# Side chains at the interface of a minibinder and a cupin domain

We begin with a 66-residue minibinder, built from three helices, that rests against a cupin type-2 domain-containing protein from Alphaproteobacteria. Every structure and outcome here comes from a prediction model, and none from a laboratory measurement.

The target sequence: MPKLDLAAIPQTNATGYPAPFDAPVQGRWYRRLAPAAGMTQLKASHVVLKPGAWSSQRHWHRDIDELLVMVSGEAVLVDDAGEQVIHPGDIIAWPAGVENGHHLQNRSDEDCVFVVAAAGDYESDGGEYPDIDMVFDPDGYARKDGTRYETDRIP

The starting binder: DDEGLSEAQKEAVREMAEAVLGTFPEVSEIEALRHLRALARAGATPEAFRKKTMRFVHSQQQQLDH

Here is the predicted structure of the unmutated complex.
């Protein structure tokens, strides 16, 4: 059925961020839409940010385009140009390779909801987190001097 | 779809899927099984199987963490 039943799609607040960078995203609850729909060419998520939660650490992608649609509530977009409030119906696009670190923060006392879609070369992608000592590549998270953050291992 | 996998490959996929999904709650089960079956069909060595699976886990984290 092409209309997705959100209630049937698993929701999680999990993150791969090493401590302490995981703390601000604990209130970020998302559902992966693409696998639920059998889509393999596009990634997409339905995201609820609880009051105080961040969408991510502020970052940019080398090889991934991102498109975000605010559905309900409001959030603050933080990037190199400063801060701006994003309202329902607003659309944000971040082209791959533009080194403008970005994220959303829910500074309100209500949930906000958005849908984000992304596409590009995940096999080669990397990027940077301007506010913290972290970069990412296909092998995970590293410090800017190249040393790796420890990660959970498959048993 | 398990088509073309030996019994040993099916077992390796099952064991790795259980380990991945138990360790990384952010990983999609549907996508994990697709990934692991593709690696098994390609004849990955045990070391390559684990390494490429960790790269897949990182790509799952990328969707929201990046």
């Amino acid at each position: 059925m092409p209309k997705l039943d959100l209630a049937a799609i698993p929701q999680t607040n999990a993150t791969g961020y090493p401590a302490p960078f995981d703390a601000p995203v604990q209130g970020r609850w998302y559902r992966r839409l693409a696998p639920a729909a059998g889509m393999t060419q596009l990634k997409a998520s339905h995201v609820v940010l609880k009051p105080g939660a961040w969408s991510s650490q502020r970052h940019w992608h080398r090889d991934i385009d991102e498109l975000l649609v605010m559905v309900s509530g409001e959030a603050v977009l933080v990037d190199d140009a400063g801060e701006q409030v994003i309202h329902p119906g607003d659309i944000i696009a971040w082209p791959a390779g533009v080194e403008n670190g970005h994220h959303l923060q829910n500074r309100s006392d209500e949930d906000c909801v958005f849908v984000v879609a992304a596409a590009g070369d995940y096999e080669s992608d990397g990027g940077e987190y301007p506010d913290i000592d972290m970069v990412f590549d296909p092998d995970g998270y590293a410090r800017k001097d190249g040393t790796r953050y420890e990660t959970d291992r498959i048993p | 779809d398990d088509e073309g996998l030996s019994e040993a490959q099916k077992e390796a996929v099952r064991e790795m899927a259980e380990a991945v999904l138990g360790t990384f709650p952010e990983v999609s089960e549907i996508e994990a099984l697709r990934h692991l079956r593709a690696l098994a069909r390609a004849g990955a060595t045990p070391e390559a199987f684990r390494k490429k699976t960790m790269r897949f886990v990182h790509s799952q984290q990328q969707q929201l963490d990046h």

The binder's first and third helices gather around the target's Ile154, using Met16, Val20, Thr53 and Met54, while binder Phe24 lies against the neighbouring target Asp152. The loop after the first helix passes over the target's Ala14, and the second helix covers its Pro35. Finally, the binder's glutamine-rich end, from Gln60 to His66, reaches in among target residues that include Arg28, Arg32 and Tyr141.

Each trial makes one or two swaps in the parent, meaning the best design so far. Swaps are always in the binder, and they carry forward only when the variant becomes the new parent.

## The second helix and the loop before it

The first trial is Glu31→Ile, in the second helix, and predicted binding is reduced. The glutamate leans on the target's Pro35 and forms a salt bridge with its Lys43. Isoleucine still reaches the proline but offers the lysine no opposite charge, and binder Ser28 and Ile30 also slip off Pro35. Removing an acid from beside a positive residue is a plausible cause.

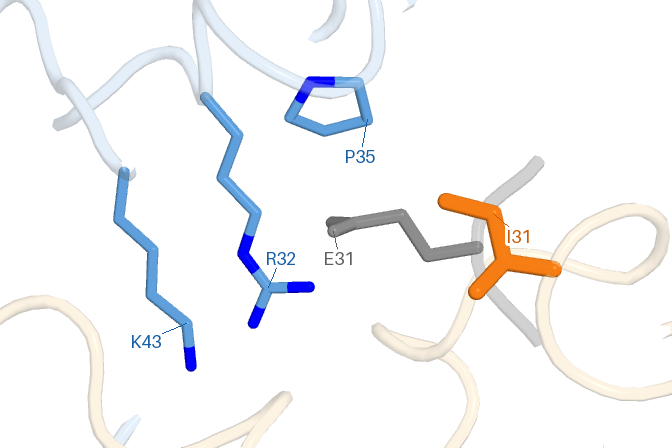
Glu31→Ile near target Arg32, Pro35 and Lys43, with the old side chain in gray, the new one in orange and the target's residues in blue. Only one of the repeated predictions is pictured each time, with dashes for its possible hydrogen bonds; some don't hold up in repeat predictions, and the text doesn't count them.

Next come two loop swaps together, Phe24→Met and Glu26→Gln, and the variant ranks worse. In the parent, Phe24 touches target Asp152, while Glu26 touches target Ala14 and hydrogen-bonds through its backbone to target Arg32. The model cannot place the variant reliably, so we have no new contacts to read and cannot divide the blame.

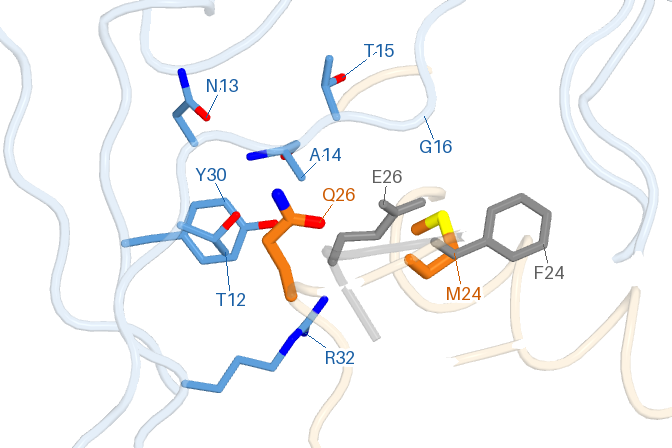
Phe24→Met and Glu26→Gln, with the variant laid onto the earlier design's pose, near target residues including Ala14, Thr15 and Arg32.

With Phe24→Pro alone, the design comes out far behind in the prediction. Its position on the target is again uncertain. Proline removes the broad ring that lay against target Asp152 and also restricts the backbone, and either change could unsettle this loop.

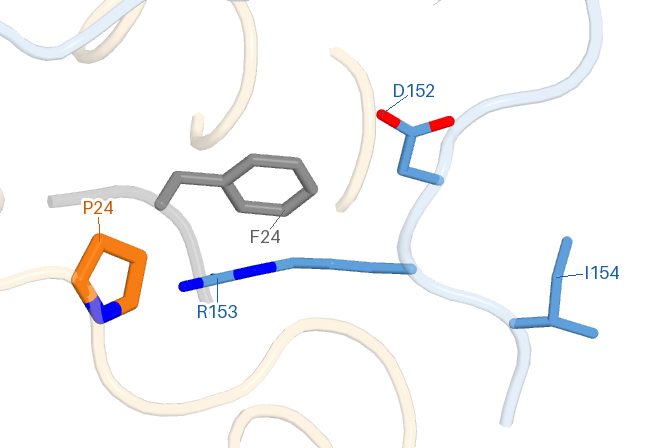
Phe24→Pro beside target Asp152, Arg153 and Ile154.

## The third helix and the patch around Ile154

Thr53→Val, in the third helix, leaves predicted binding about the same. Threonine touches the target's Ile154, whereas valine, similar in shape but lacking the hydroxyl, makes no consistent contact. With several other binder residues around Ile154, this one seems dispensable. The parent stays.

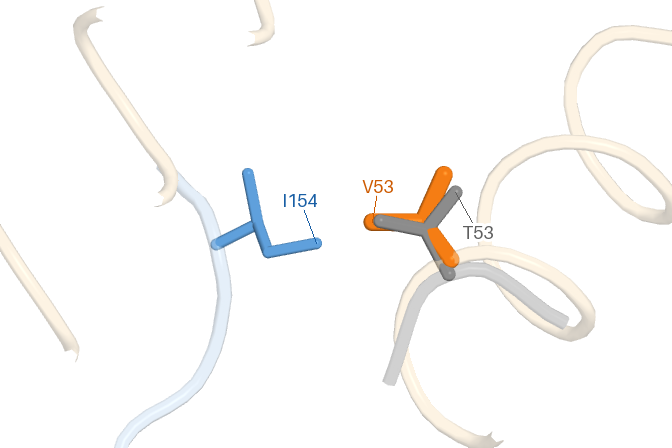
Thr53→Val next to target Ile154.

One turn back along that helix we try Phe49→Tyr, and the design ranks better. Neither ring has a lasting contact with the target. Elsewhere, binder Arg55 gains target Pro138 and binder Leu64 gains target Arg32, while binder Ser28 loosens from Pro35. The added hydroxyl may influence how the helices settle, but the contacts do not explain the gain. This variant becomes the parent.

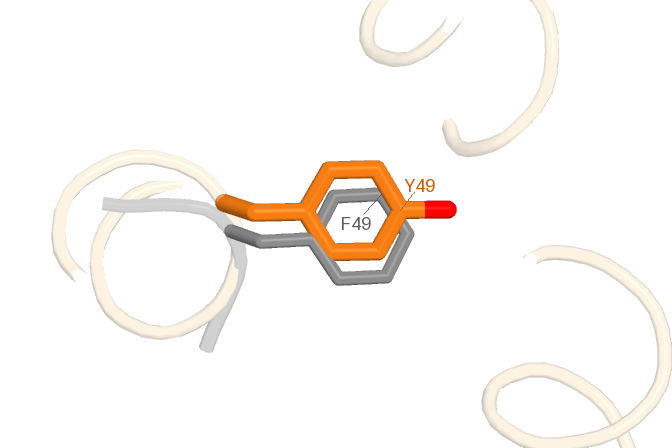
Phe49→Tyr, with no target residue close enough to be drawn.

At the far end of the helix, we pair Gln62→Tyr with Leu64→Phe. The modelled interface deteriorates sharply. Gln62 sits against the target's Phe136 and Tyr141 and hydrogen-bonds to the backbone of its Asp137. Tyrosine keeps Phe136 but otherwise turns to target His61, Tyr122 and Asp125, hydrogen-bonding to the last. Phe64 retains the leucine's contacts with target Arg28, Tyr30 and Arg32.

Farther away, binder Glu31 loses its salt bridge and binder Gln60 loses its backbone bond to Arg32. The extra bulk may displace the binder, though we cannot say which ring is responsible.

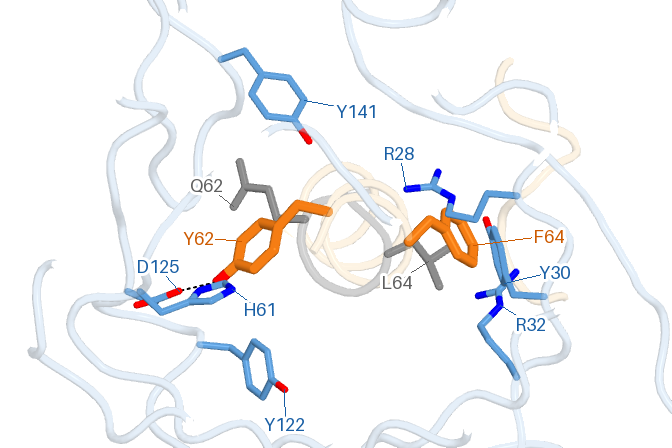
Gln62→Tyr and Leu64→Phe among target Arg28, Tyr30, Arg32, His61, Tyr122, Asp125 and Tyr141.

Now Phe24→Met returns on its own, and it ranks far worse. In this parent, the loop's phenylalanine touches target Asp152 and Ile154. Methionine keeps Ile154 but trades Asp152 for Arg153. Taken with the proline result, this suggests that being hydrophobic is not enough, and that the site prefers a flat, rigid ring.

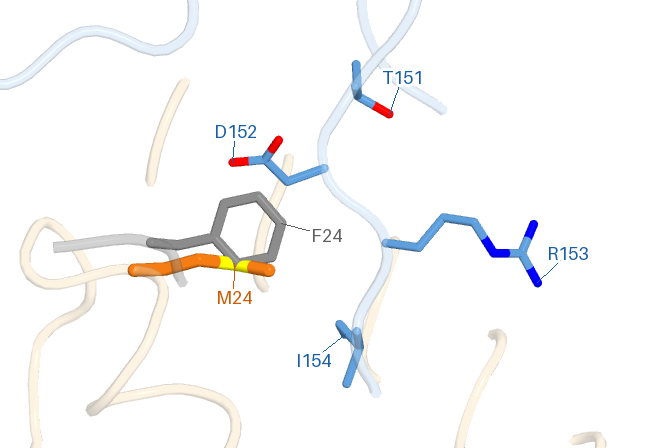
Phe24→Met alongside the target stretch from Thr151 to Ile154.

## The binder's C-terminal end and the surfaces around it

Combining Ser28→Lys in the loop with Asp65→Ser in the tail greatly reduces predicted binding. Ser28 only grazes the target's Arg32 and Pro35. Asp65, in contrast, forms a salt bridge with target Arg28 and hydrogen-bonds to target Thr15, Gly16, Tyr17, Tyr129 and Tyr141. The variant has no dependable placement. A lysine near Arg32 could be repelled, and serine cannot form the salt bridge, but the trial does not separate these possibilities.

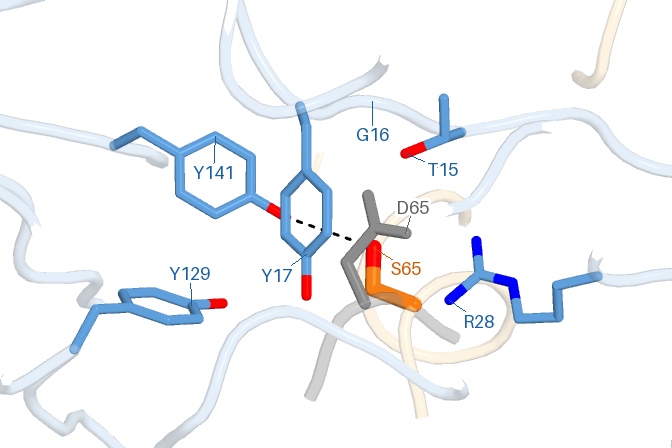
Asp65→Ser amid target Thr15, Gly16, Tyr17, Arg28, Tyr129 and Tyr141.

Gln61→Ala, late in the third helix, puts the design far behind in the prediction. The glutamine rests on the target's Gly16, while alanine leaves it and only brushes target Tyr141. Binder Gln62 also loses target Phe136, Gln63 loses target Tyr122, and the Glu31 salt bridge disappears. Although the tail picks up other contacts, the longer side chain appears to help seat this whole region.

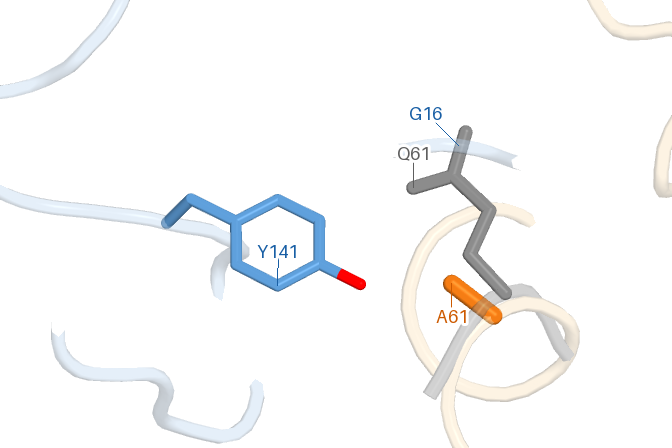
Gln61→Ala near target Gly16 and Tyr141.

Next door, Gln62→His ranks worse. Histidine preserves the glutamine's contacts with target Phe136 and Tyr141, keeps the bond to the backbone of Asp137, and adds Gly140. The contacts therefore give no clear reason for the decline, though a stiff ring may fit less comfortably than a flexible chain.

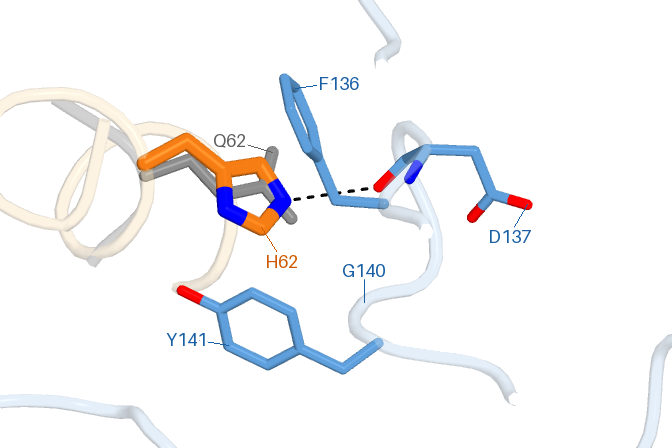
Gln62→His beside target Phe136, Asp137, Gly140 and Tyr141.

We then make Glu31→Ala in the second helix and Arg55→Tyr in the third, and predicted binding is strongly reduced. In the parent each residue forms a salt bridge beside a proline it touches: Glu31 with target Lys43 by Pro35, and Arg55 with target Asp139 by Pro138. Neither replacement is charged, and the model finds no convincing arrangement for the complex. Lost charge pairing is a reasonable guess, with each swap's share unknown.

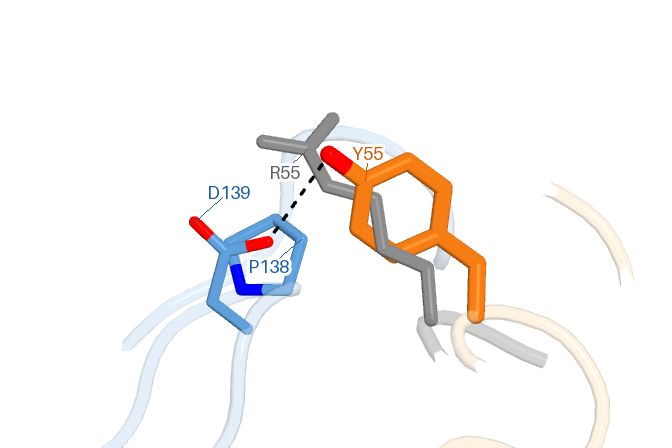
Arg55→Tyr next to target Pro138 and Asp139.

For Gln62→Lys, predicted binding is essentially unchanged. Lysine gives up target Tyr141 but stays against Phe136, and it hydrogen-bonds to the target backbone at Tyr122 and Asp125 as well as Asp137. Like glutamine, it is a flexible chain ending in a hydrogen-bond donor, which may be why it is tolerated where the variants bearing rings fell behind. We keep the glutamine.

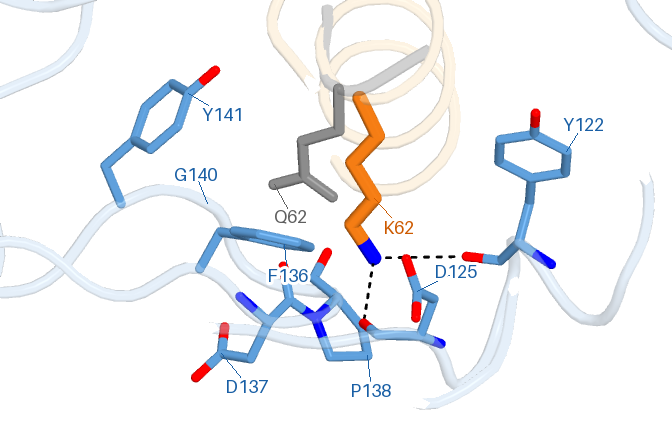
Gln62→Lys among target residues including Tyr122, Asp125, Phe136 and Asp137.

Glu26→Lys in the loop, together with Asp65→Ala in the tail, ranks about level with the parent. Lys26 keeps the backbone bond to target Arg32, but moves from Ala14 to target Tyr30 and brings its charge close to the like-charged target Arg28. Ala65 gives up the aspartate's whole polar network and simply touches target Arg28 and Val47.

So that network, impressive as it looks, is not indispensable, at least in this pairing. It also cautions us against blaming the earlier Ser28→Lys and Asp65→Ser result on the aspartate alone. Neither swap is kept.

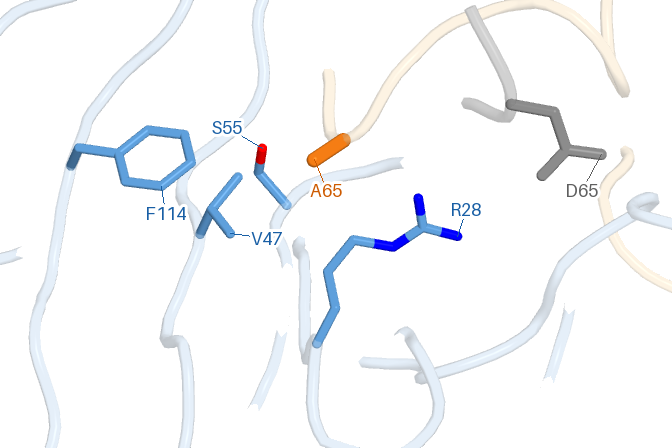
Asp65→Ala, with the old binder laid onto the new pose, near target Arg28, Val47, Ser55 and Phe114.

## The face over Pro35

In the second helix, Ile30→Tyr makes no real difference to the ranking. The tyrosine covers target Pro35, as isoleucine does, and extends to target Gly38. There seems to be room for a larger residue but no reward for it, and the parent stands.

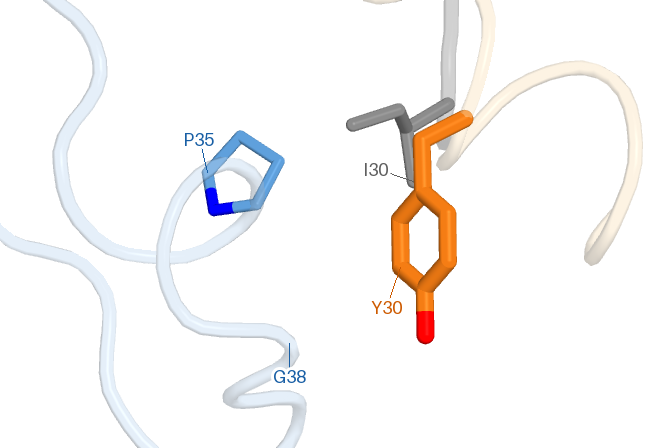
Ile30→Tyr against target Pro35 and Gly38.

Its neighbour's swap, Glu31→Arg, comes out far behind in the prediction. The model cannot settle on a placement, so the explanation has to come from the parent, where glutamate pairs with target Lys43. Arginine would put a long, positive side chain there, and repulsion is a likely cost.

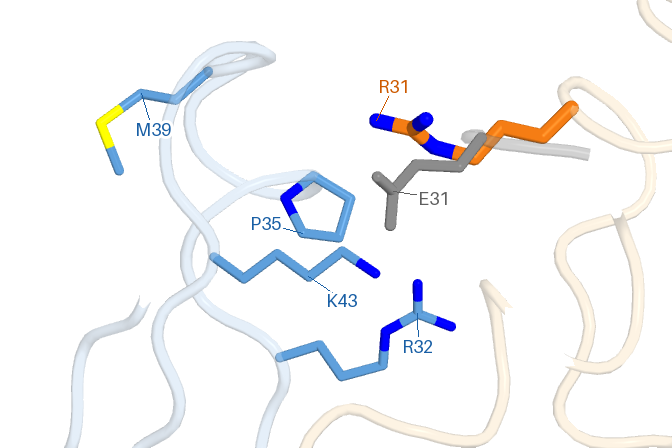
Glu31→Arg near target Arg32, Pro35, Met39 and Lys43.

Shortening both residues, with Ile30→Val and Glu31→Asp, leaves predicted binding much as it was. Both still touch target Pro35, but aspartate no longer makes the salt bridge to Lys43. Of the variants at position 31, only this one keeps the negative charge and only this one holds its rank. That suggests the charge matters more than the exact bridge. We stay with Ile30 and Glu31.

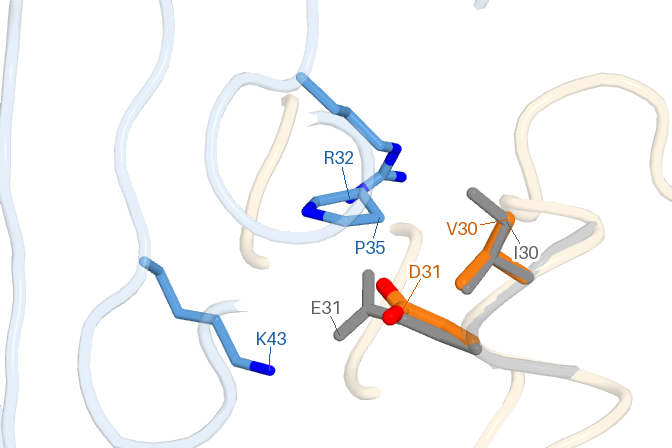
Ile30→Val and Glu31→Asp near target Arg32, Pro35 and Lys43.

## The loop along Arg32 and Ala14

With Glu3→Ser near the N terminus and Ser28→Asp in the loop, predicted binding is improved. Position 3 makes no regular contact with the target in either form. At position 28, the serine's glancing touch gives way to an aspartate that rests on target Arg32 and Pro35, and binder Glu26 now reaches target Thr15. An acid beside an arginine makes chemical sense, although no salt bridge appears and neither swap is tested alone. Both pass into the new parent.

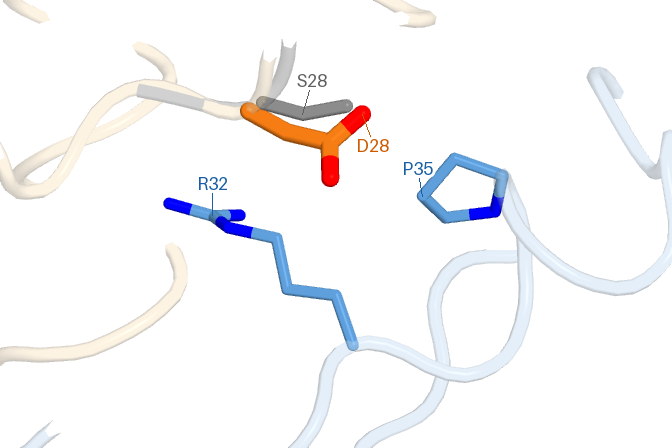
Ser28→Asp beside target Arg32 and Pro35.

In the same loop we make Glu26→Phe, and the modelled interface improves. Phenylalanine keeps the glutamate's contacts with target Ala14 and Thr15, extends to Gly16, and preserves the backbone bond to Arg32. Small residues leave a surface that a flat ring can cover, which may account for the gain.

The binder's end adjusts too. Gln61 gains hydrogen bonds to the target's Gly16 backbone and Tyr141, while Gln62 loses its bond to Asp137 and Asp65 loses its bond to Thr15. Phe26 is carried forward.

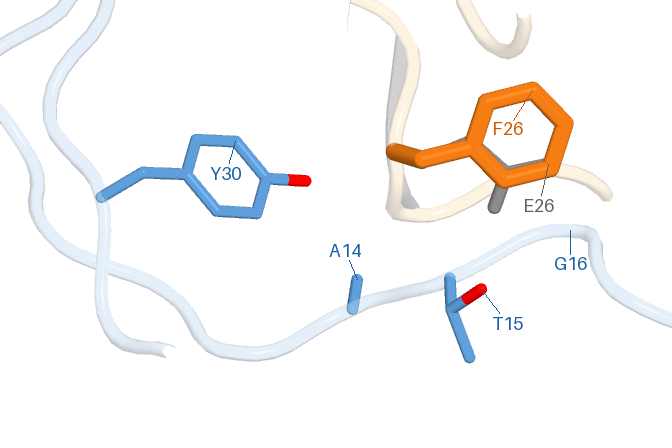
Glu26→Phe beside target Ala14, Thr15, Gly16 and Tyr30.

## The interface as a whole

That last variant is the best overall. It carries Glu3→Ser, Glu26→Phe, Ser28→Asp and Phe49→Tyr, ranks far better than the start, and has a confidently predicted interface.

Its sequence: DDSGLSEAQKEAVREMAEAVLGTFPFVDEIEALRHLRALARAGATPEAYRKKTMRFVHSQQQQLDH

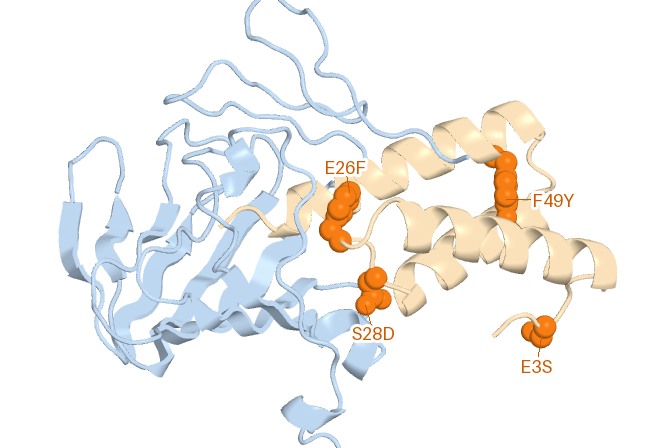
The whole final complex, with the target in pale blue, the binder in pale orange and the side chains that differ from the start as orange spheres.

What does this target want from a binder? In the binder's loop, the predictions favor aromatic rings: Phe24 against target Asp152, and Phe26 over the target stretch from Ala14 to Gly16. Around target Pro35, with Arg32 and Lys43 nearby, they favor an acid at binder position 31 and, less certainly, at 28, while position 30 accepts hydrophobic side chains of several sizes.

At the binder's end, they favor Gln61 reaching target Gly16 and Tyr141, and a flexible donor such as glutamine or lysine at 62, beside target Phe136. Tyr49 helps without touching the target. Binder Met16, Val20 and Met54 on target Ile154, and binder Arg55 paired with target Asp139, persist in the final model, though none is tested alone. Thr53 and Asp65 appear more replaceable than their contacts suggest.

The predictions argue against methionine or proline at 24, a neutral or positive residue at 31, alanine at 61, and probably any ring at 62.